# Nanobody mutations at a site on a Bauldia monooxygenase

A lysine in a helix supplied the only charged side chain at this site on a monooxygenase from Bauldia sp. The binder was a 118-residue nanobody. All structures and effects on binding were computed rather than measured, and may be mistaken.

Target sequence: MRQTICFTIPLLPGATDVDRDEMLACWRGDRATQHRASRARHGITREATWIQQTPMGDVAIVLLESDDLAASLSGIAASDEPFDAWFRSHVKTVHGVDLAAGMHLPEQILDYAA

Starting nanobody: QVQLQESGGGLVQAGGSLRLSCAASGTDFSTKVAGWYRQAPGKEREFVATITSDGGTLYADSVKGRFTISRDNAKNTVYLQMNSLKPEDTAVYYCAVFEYGGYLKPYWGQGTQVTVSS

A model of the two together, with the target as the first chain:
């Protein structure tokens, strides 16, 4: 059964442009190939990220889909593959979050599909 | 109780250097992101630099190449080396540490004045 999670992760003040540029780089070229390989390696079947400006600061909004989300997140957290290591470093730089240490995930409270 | 104390500010001529220090207490500084921000009179506080627990850094474009952020975890202290100072660097400089627990929680120091004369 495919699992979906959607969560927010605040951006450190001053980090928004870096996060935007690095995520946009994943749309083309060698970075897109590396990103696709990483997500396939960890069983992630969909990933989307938005940046939202709020009065309290900028936040990234992340959607992930996987048949086994716990395994996918564990895999990204522990991987020695160069792109995955870069991704964890990027997240620490722009959010102050260490993915290897885990993170709090949201509780789903509504699921409607037509 | 998290407390941050900046030091090292002062008056310096353009082209000169200063080194700011920020000592932290009440927190395990080694696992957190620390940063420097500044506020000139009549302006909003602006980003200067951040450093992650494992040494990753970000800089504002206006200071890149002139300022260097560093950290000494044994002393629970973060530094800002400011070289080639310009009058537009004049501001109160604030140290920050950020904790993540489902939302970003900043702790701020009291600030240290840096004045760069032409």
């Amino acid at each position: 059964m495919r699992q979906t999670i959607c969560f927010t992760i605040p951006l450190l003040p001053g980090a928004t442009d870096v996060d935007r540029d690095e995520m946009l780089a994943c749309w083309r070229g060698d970075r897109a190939t590396q990103h696709r390989a990483s997500r396939a390696r960890h069983g992630i079947t969909r990933e989307a990220t938005w940046i939202q400006q709020t009065p309290m600061g900028d936040v990234a909004i992340v959607l992930l889909e996987s048949d086994d989300l716990a395994a996918s997140l564990s895999g990204i957290a522990a991987s020695d593959e160069p792109f995955d290591a870069w991704f964890r470093s990027h997240v620490k730089t722009v959010h102050g979050v260490d993915l290897a240490a885990g993170m709090h995930l949201p509780e789903q409270i509504l699921d409607y599909a037509a | 109780q998290v407390q941050l104390q900046e030091s090292g500010g002062g008056l310096v001529q353009a082209g000169g250097s200063l080194r700011l220090s920020c000592a932290a207490s009440g927190t395990d500084f080694s696992t957190k992101v620390a940063g420097w921000y500044r506020q000139a009179p009549g302006k909003e506080r602006e980003f200067v630099a951040t450093i992650t627990s494992d040494g990753g850094t970000l800089y504002a474009d206006s200071v890149k190449g002139r300022f260097t952020i560093s950290r000494d975890n044994a002393k629970n202290t973060v530094y800002l080396q400011m070289n080639s100072l310009k009058p537009e660097d004049t501001a109160v400089y604030y140290c920050a540490v950020f904790e993540y627990g489902g939302y970003l929680k900043p702790y701020w120091g009291q600030g240290t004045q840096v004045t760069v004369s032409s």

Residues were numbered sequentially along each chain, not by an antibody scheme. Every mutation was in the nanobody, and each variant was compared with its parent, the best design up to that point.

## p.Gly101Ile

Gly101, in CDR3, had no stable contact with the target. With p.Gly101Ile, predicted binding improved, and this variant became the parent. Ile101 made no lasting contact either, so the contacts did not explain the gain; replacing a flexible glycine may have steadied the loop.

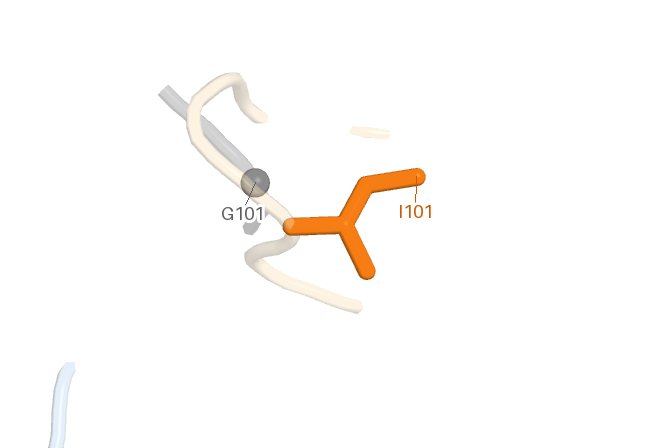
The p.Gly101Ile site, with the old residue in gray and the new in orange; target residues, blue in these close-ups, are too distant to appear. The close-ups each come from a single predicted structure, whose polar contacts are dashed; only those that persist from model to model count as bonds in the text.

## p.Thr31Ser

Thr31, in CDR1, also lacked a persistent target contact. Modelled binding after p.Thr31Ser moved neither up nor down, and the parent was kept. Ser31 likewise stayed clear, suggesting that the lost methyl group mattered little.

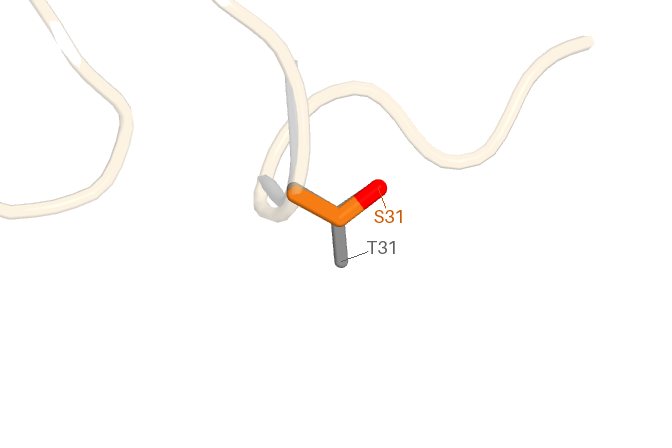
p.Thr31Ser, with no target residue near enough to draw.

## p.Ser53Tyr and p.Leu58Thr

In CDR2, Ser53 hydrogen-bonded to target Lys92, while Leu58 rested against target Ala15, Val18 and Thr93. The double variant was predicted to bind far less strongly than the parent. It could not be placed reliably on the target, and either the bulky tyrosine or the shorter, more polar threonine could have been responsible.

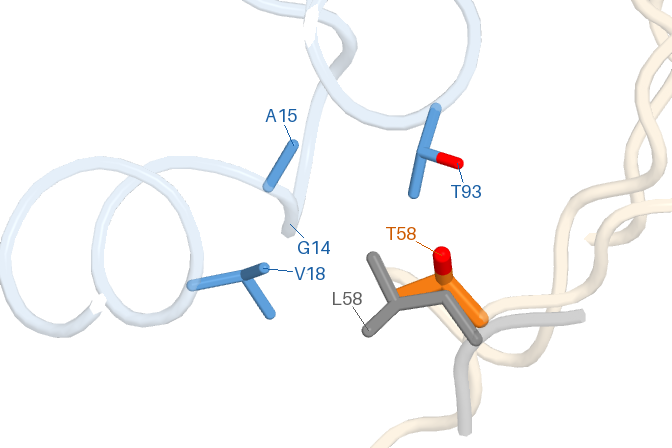
p.Leu58Thr beside target Gly14, Ala15, Val18 and Thr93.

## p.Asp54Ala

Asp54, in CDR2, formed a salt bridge with target Lys92. Carrying p.Asp54Ala, the binder had a much weaker computed interaction than the parent. No dependable binding arrangement emerged, possibly because CDR2 had lost its only acidic partner for the lysine.

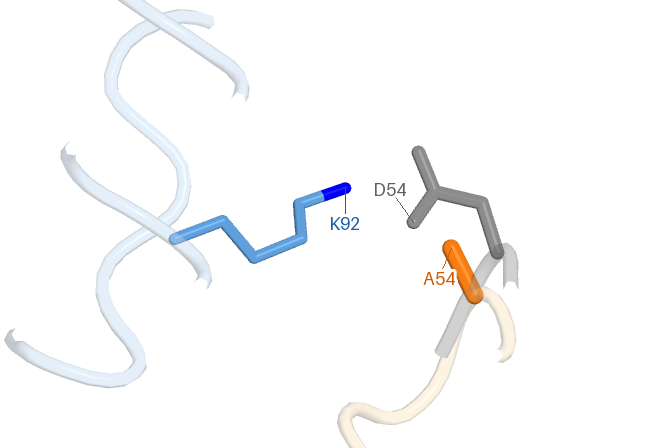
p.Asp54Ala beside target Lys92.

## p.Asp54Thr

Threonine next replaced the same salt-bridging aspartate. The prediction flagged a possible large loss of affinity. Thr54 only grazed target Lys92, suggesting that a neutral hydroxyl could not substitute for the charge in this parent.

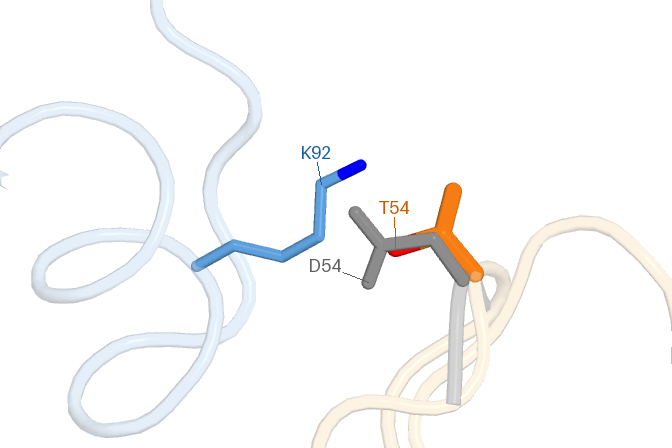
p.Asp54Thr beside target Lys92.

## p.Leu58Pro

Leu58 covered the helical target residues Ala15, Val18 and Thr93. With p.Leu58Pro, predicted binding weakened sharply, and the binder's placement became uncertain. Proline probably lacked the reach to cover this largely nonpolar patch and may also have distorted the backbone.

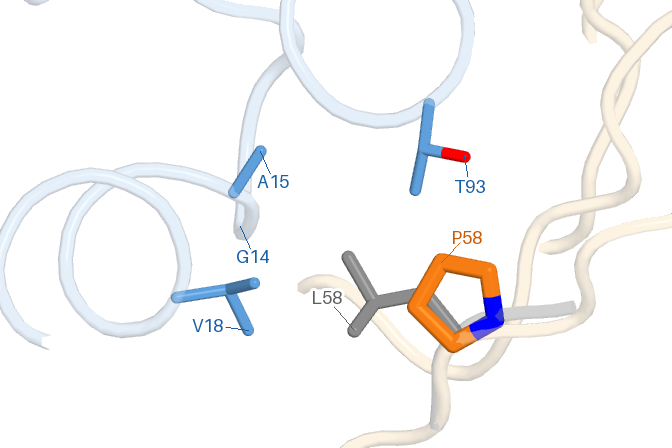
p.Leu58Pro, overlaid on the parent's pose, with target Gly14, Ala15, Val18 and Thr93.

## p.Leu58Phe and p.Phe98Val

This variant altered Leu58, on that helical patch, and CDR3 Phe98, which lay against target Leu12 and Pro13. Modelled binding fell far below the parent's, and no trustworthy complex resulted. Both positions remained hydrophobic, so size or shape may have mattered, but the two effects could not be separated.

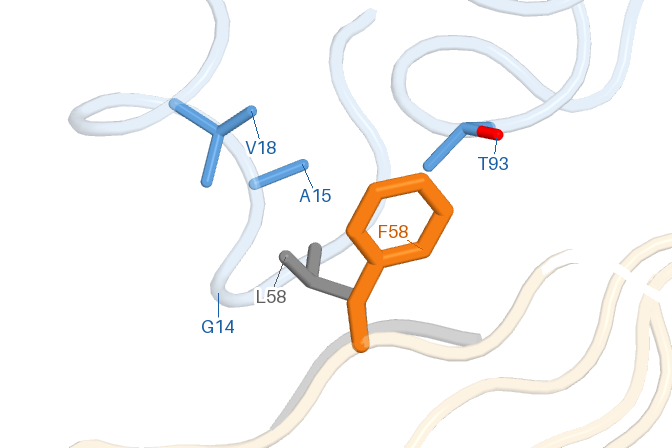
p.Leu58Phe, overlaid on the parent's pose, with target Gly14, Ala15, Val18 and Thr93.

## p.Asp54Glu

Glutamate lengthened the side chain through which Asp54 paired with target Lys92. The variant was predicted to bind about as strongly as the parent, which was retained. Glu54 preserved the salt bridge, suggesting that charge counted for more than length opposite the flexible lysine.

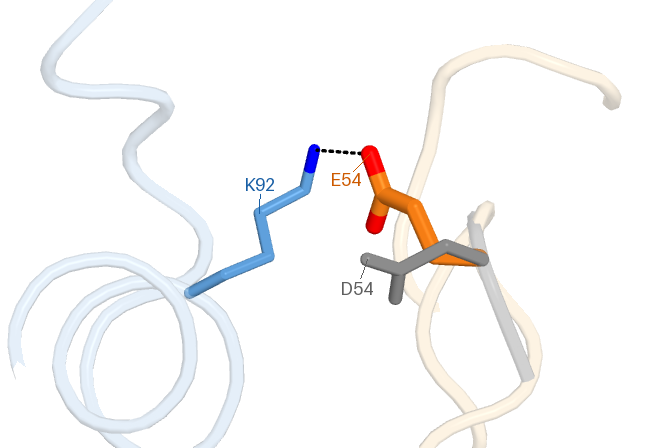
p.Asp54Glu beside target Lys92.

## p.Leu58Asp

Aspartate replaced the leucine touching target Ala15, Val18 and Thr93. The binder's computed interaction was much weaker than the parent's, and its position was unresolved. A carboxylate is costly to strip of water, and this patch probably offered little compensation.

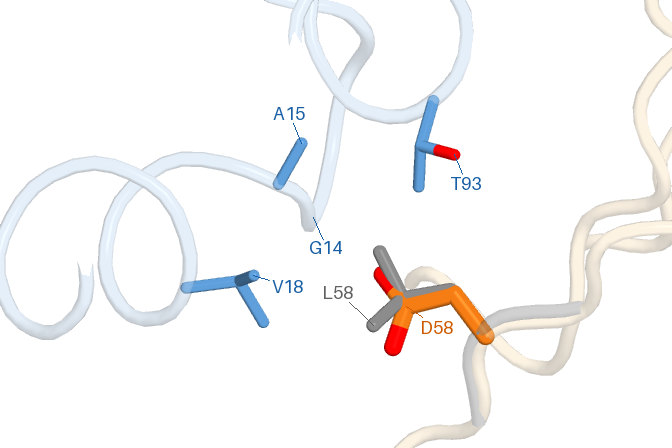
p.Leu58Asp, overlaid on the parent's pose, with target Gly14, Ala15, Val18 and Thr93.

## p.Tyr100Arg

Tyr100, in CDR3, contacted target Pro10 and Val97. For p.Tyr100Arg, the prediction pointed to a possible loss of affinity. Arg100 kept the Val97 contact but lost Pro10, plausibly because an aromatic face suits a proline ring better than a flexible, charged chain does.

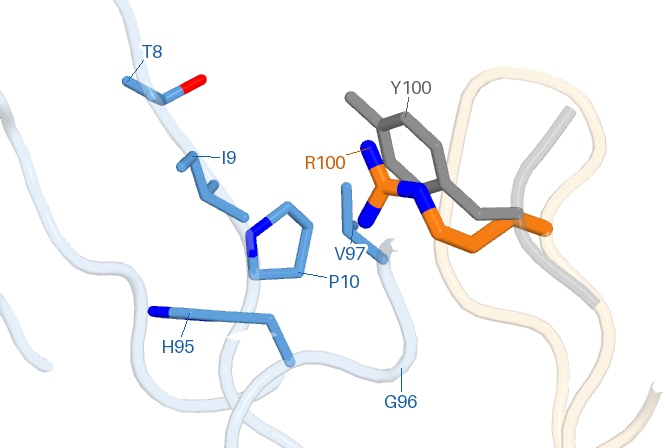
p.Tyr100Arg with target Thr8, Ile9, Pro10, His95, Gly96 and Val97.

## p.Val33Ser and p.Leu58Val

CDR1 Val33 touched target Leu12, and Leu58 met target Ala15, Val18 and Thr93. With both mutations, predicted binding weakened greatly, and the complex could not be modelled with confidence. Each removed nonpolar surface, so either might have loosened the fit.

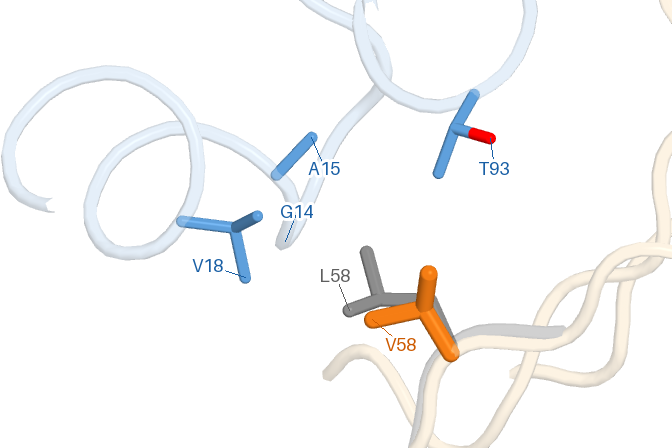
p.Leu58Val, overlaid on the parent's pose, with target Gly14, Ala15, Val18 and Thr93.

## p.Leu104Met

Leu104, in CDR3, sat against target Pro10 and Leu12. After p.Leu104Met, modelled binding moved downward from the parent's level. Met104 retained only the Leu12 contact, and a new contact between binder Tyr103 and target Met56 apparently did not compensate. Branched leucine may have filled the space beside Pro10 better.

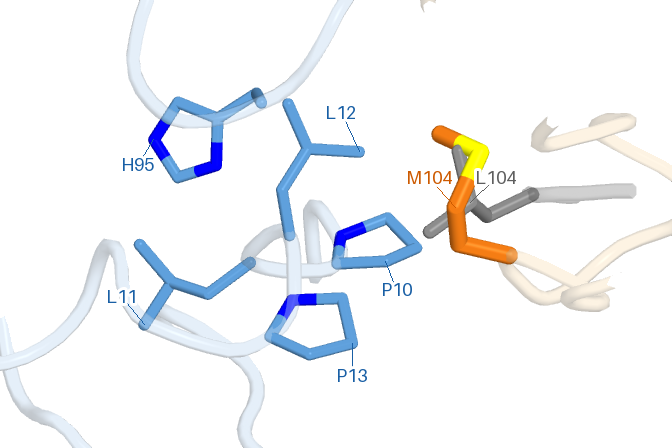
p.Leu104Met with target Pro10, Leu11, Leu12, Pro13 and His95.

## p.Thr31Ser and p.Ser53Asp

Thr31 had no regular target partner, whereas Ser53 hydrogen-bonded to target Lys92. The double variant was predicted to bind more strongly and became the parent, retaining Ile101. Ser31 still made no stable contact, but Asp53 joined Asp54 in forming a salt bridge with Lys92. Because p.Thr31Ser alone had been neutral, the added charge was the likelier cause, although it was not tested separately.

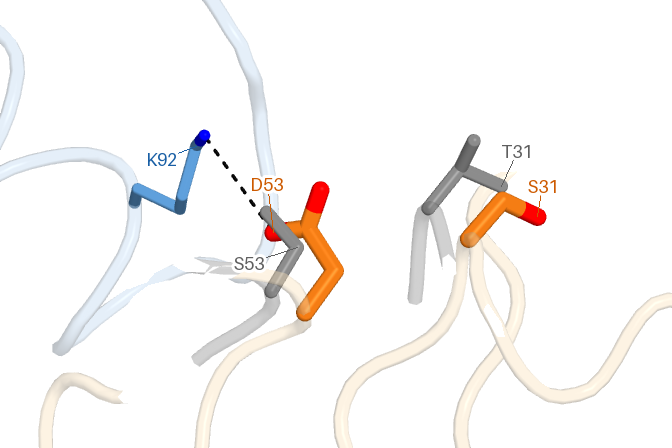
p.Ser53Asp and p.Thr31Ser with target Lys92.

## p.Asp54Ala alongside Ser31 and Asp53

In the new parent, Asp54 still formed its salt bridge with target Lys92. Carrying p.Asp54Ala, the binder had a stronger computed interaction, and this variant became the parent. Ala54 made no lasting contact, and the Asp53 salt bridge also disappeared. Instead, Lys92 gained a backbone hydrogen bond with binder Ser31 and a contact with binder Val33.

The same mutation had been strongly unfavorable before Ser31 and Asp53 were present. One nearby acid may have been sufficient, with removal of the second letting the lysine settle toward CDR1. With neither salt bridge surviving, however, the contacts explained the reversal only in part.

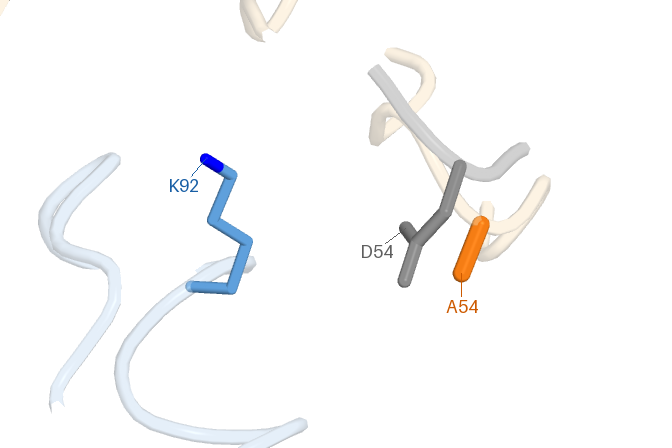
p.Asp54Ala beside target Lys92.

## p.Phe98Ile

Phe98 lay against Leu12 and Pro13 in the target's loop. The prediction for p.Phe98Ile flagged a possible severe loss of affinity, and the binder had no well-defined placement. This single mutation suggested that hydrophobicity alone was insufficient and that the flat ring's fit mattered.

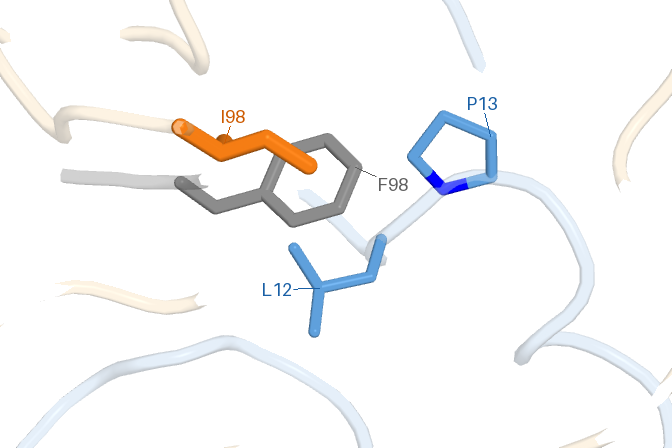
p.Phe98Ile with target Leu12 and Pro13.

## p.Thr52Arg

Thr52, in CDR2, nestled against target Lys92 and Thr93. With p.Thr52Arg, predicted binding weakened drastically, and no reliable complex was obtained. The long, positive side chain may have crowded the helix, repelled Lys92, or both.

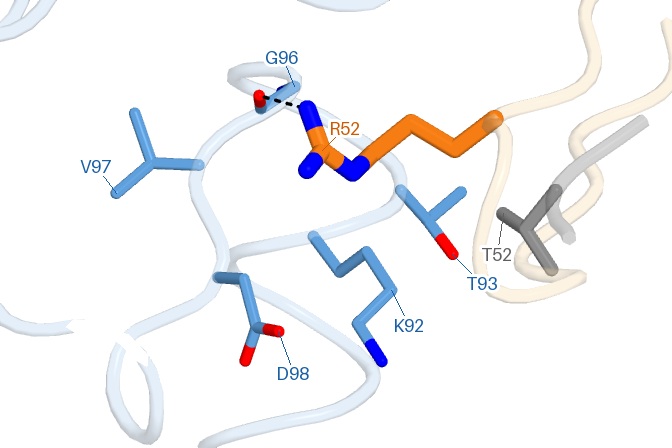
p.Thr52Arg with target Lys92, Thr93, Gly96, Val97 and Asp98.

## p.Leu58Asn and p.Phe98Trp

Leu58 still contacted target Ala15, Val18 and Thr93, and Phe98 contacted target Leu12 and Pro13. After both mutations, modelled binding dropped far below the parent's, leaving the binding arrangement in doubt. A polar amide on a nonpolar patch or an oversized ring could each have accounted for this.

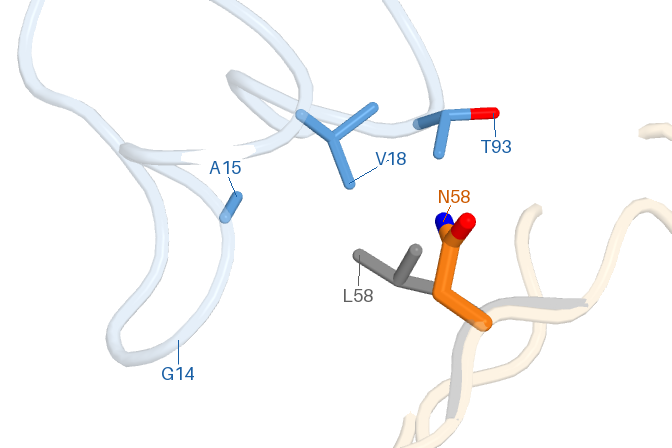
p.Leu58Asn, overlaid on the parent's pose, with target Gly14, Ala15, Val18 and Thr93.

## p.Asp53Asn and p.Tyr100Trp

Asp53 now only brushed target Lys92, while Tyr100 contacted target Pro10 and Val97. The double variant was predicted to bind far less strongly than the parent. Asn53 remained at the fringe of Lys92, and Trp100 kept both contacts and added target Ile9, so the contacts did not explain the decline. Loss of a longer-range charge attraction or a poor fit of the larger ring remained possible.

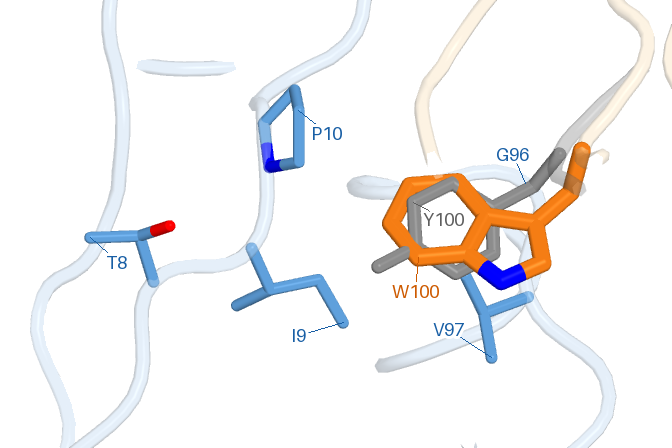
p.Tyr100Trp with target Thr8, Ile9, Pro10, Gly96 and Val97.

## The resulting design

The best design carried p.Thr31Ser, p.Ser53Asp, p.Asp54Ala and p.Gly101Ile. It was predicted to bind far better than the starting nanobody, and its interface was modelled with confidence.

Final sequence: QVQLQESGGGLVQAGGSLRLSCAASGTDFSSKVAGWYRQAPGKEREFVATITDAGGTLYADSVKGRFTISRDNAKNTVYLQMNSLKPEDTAVYYCAVFEYIGYLKPYWGQGTQVTVSS

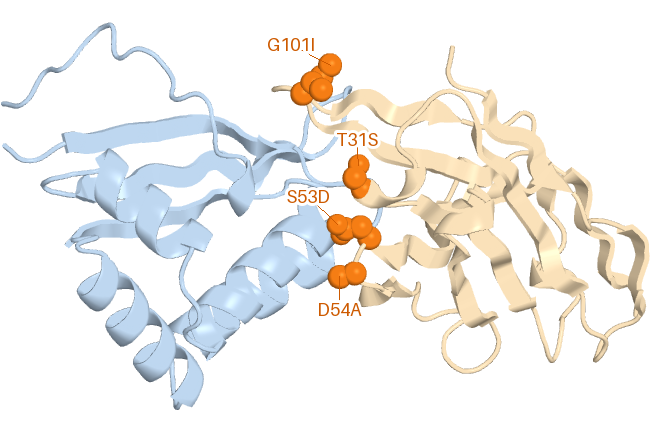
The final complex, with the target in pale blue, the binder in pale orange and side chains that differ from the start as orange spheres.

## What the predictions favored at this site

The predictions favored closely fitted nonpolar and aromatic side chains across most of the interface. On the binder, these were Leu58 against target Ala15, Val18 and Thr93; Phe98 against Leu12 and Pro13; Tyr100 against Pro10 and Val97; and Leu104 against Pro10 and Leu12. Two framework residues were never varied: Tyr37 touched target Pro13 and hydrogen-bonded to its backbone, and Phe47 met target Gly14. Isoleucine was preferred to glycine at binder position 101 despite making no stable contact.

Around target Lys92, the preferred arrangement combined compact Thr52 and Val33 with a backbone hydrogen bond from Ser31. Every variant lacking an acid at both 53 and 54 fared much worse, yet the best had only Asp53 and no salt bridge.

The predictions argued against proline or aspartate at 58, isoleucine at 98, arginine at 52 or 100, and methionine at 104. Other replacements at 58 and 98 also fared poorly, though only in pairs. Above all, they favored preserving the nonpolar fit and judging charges near Lys92 together with their neighbors.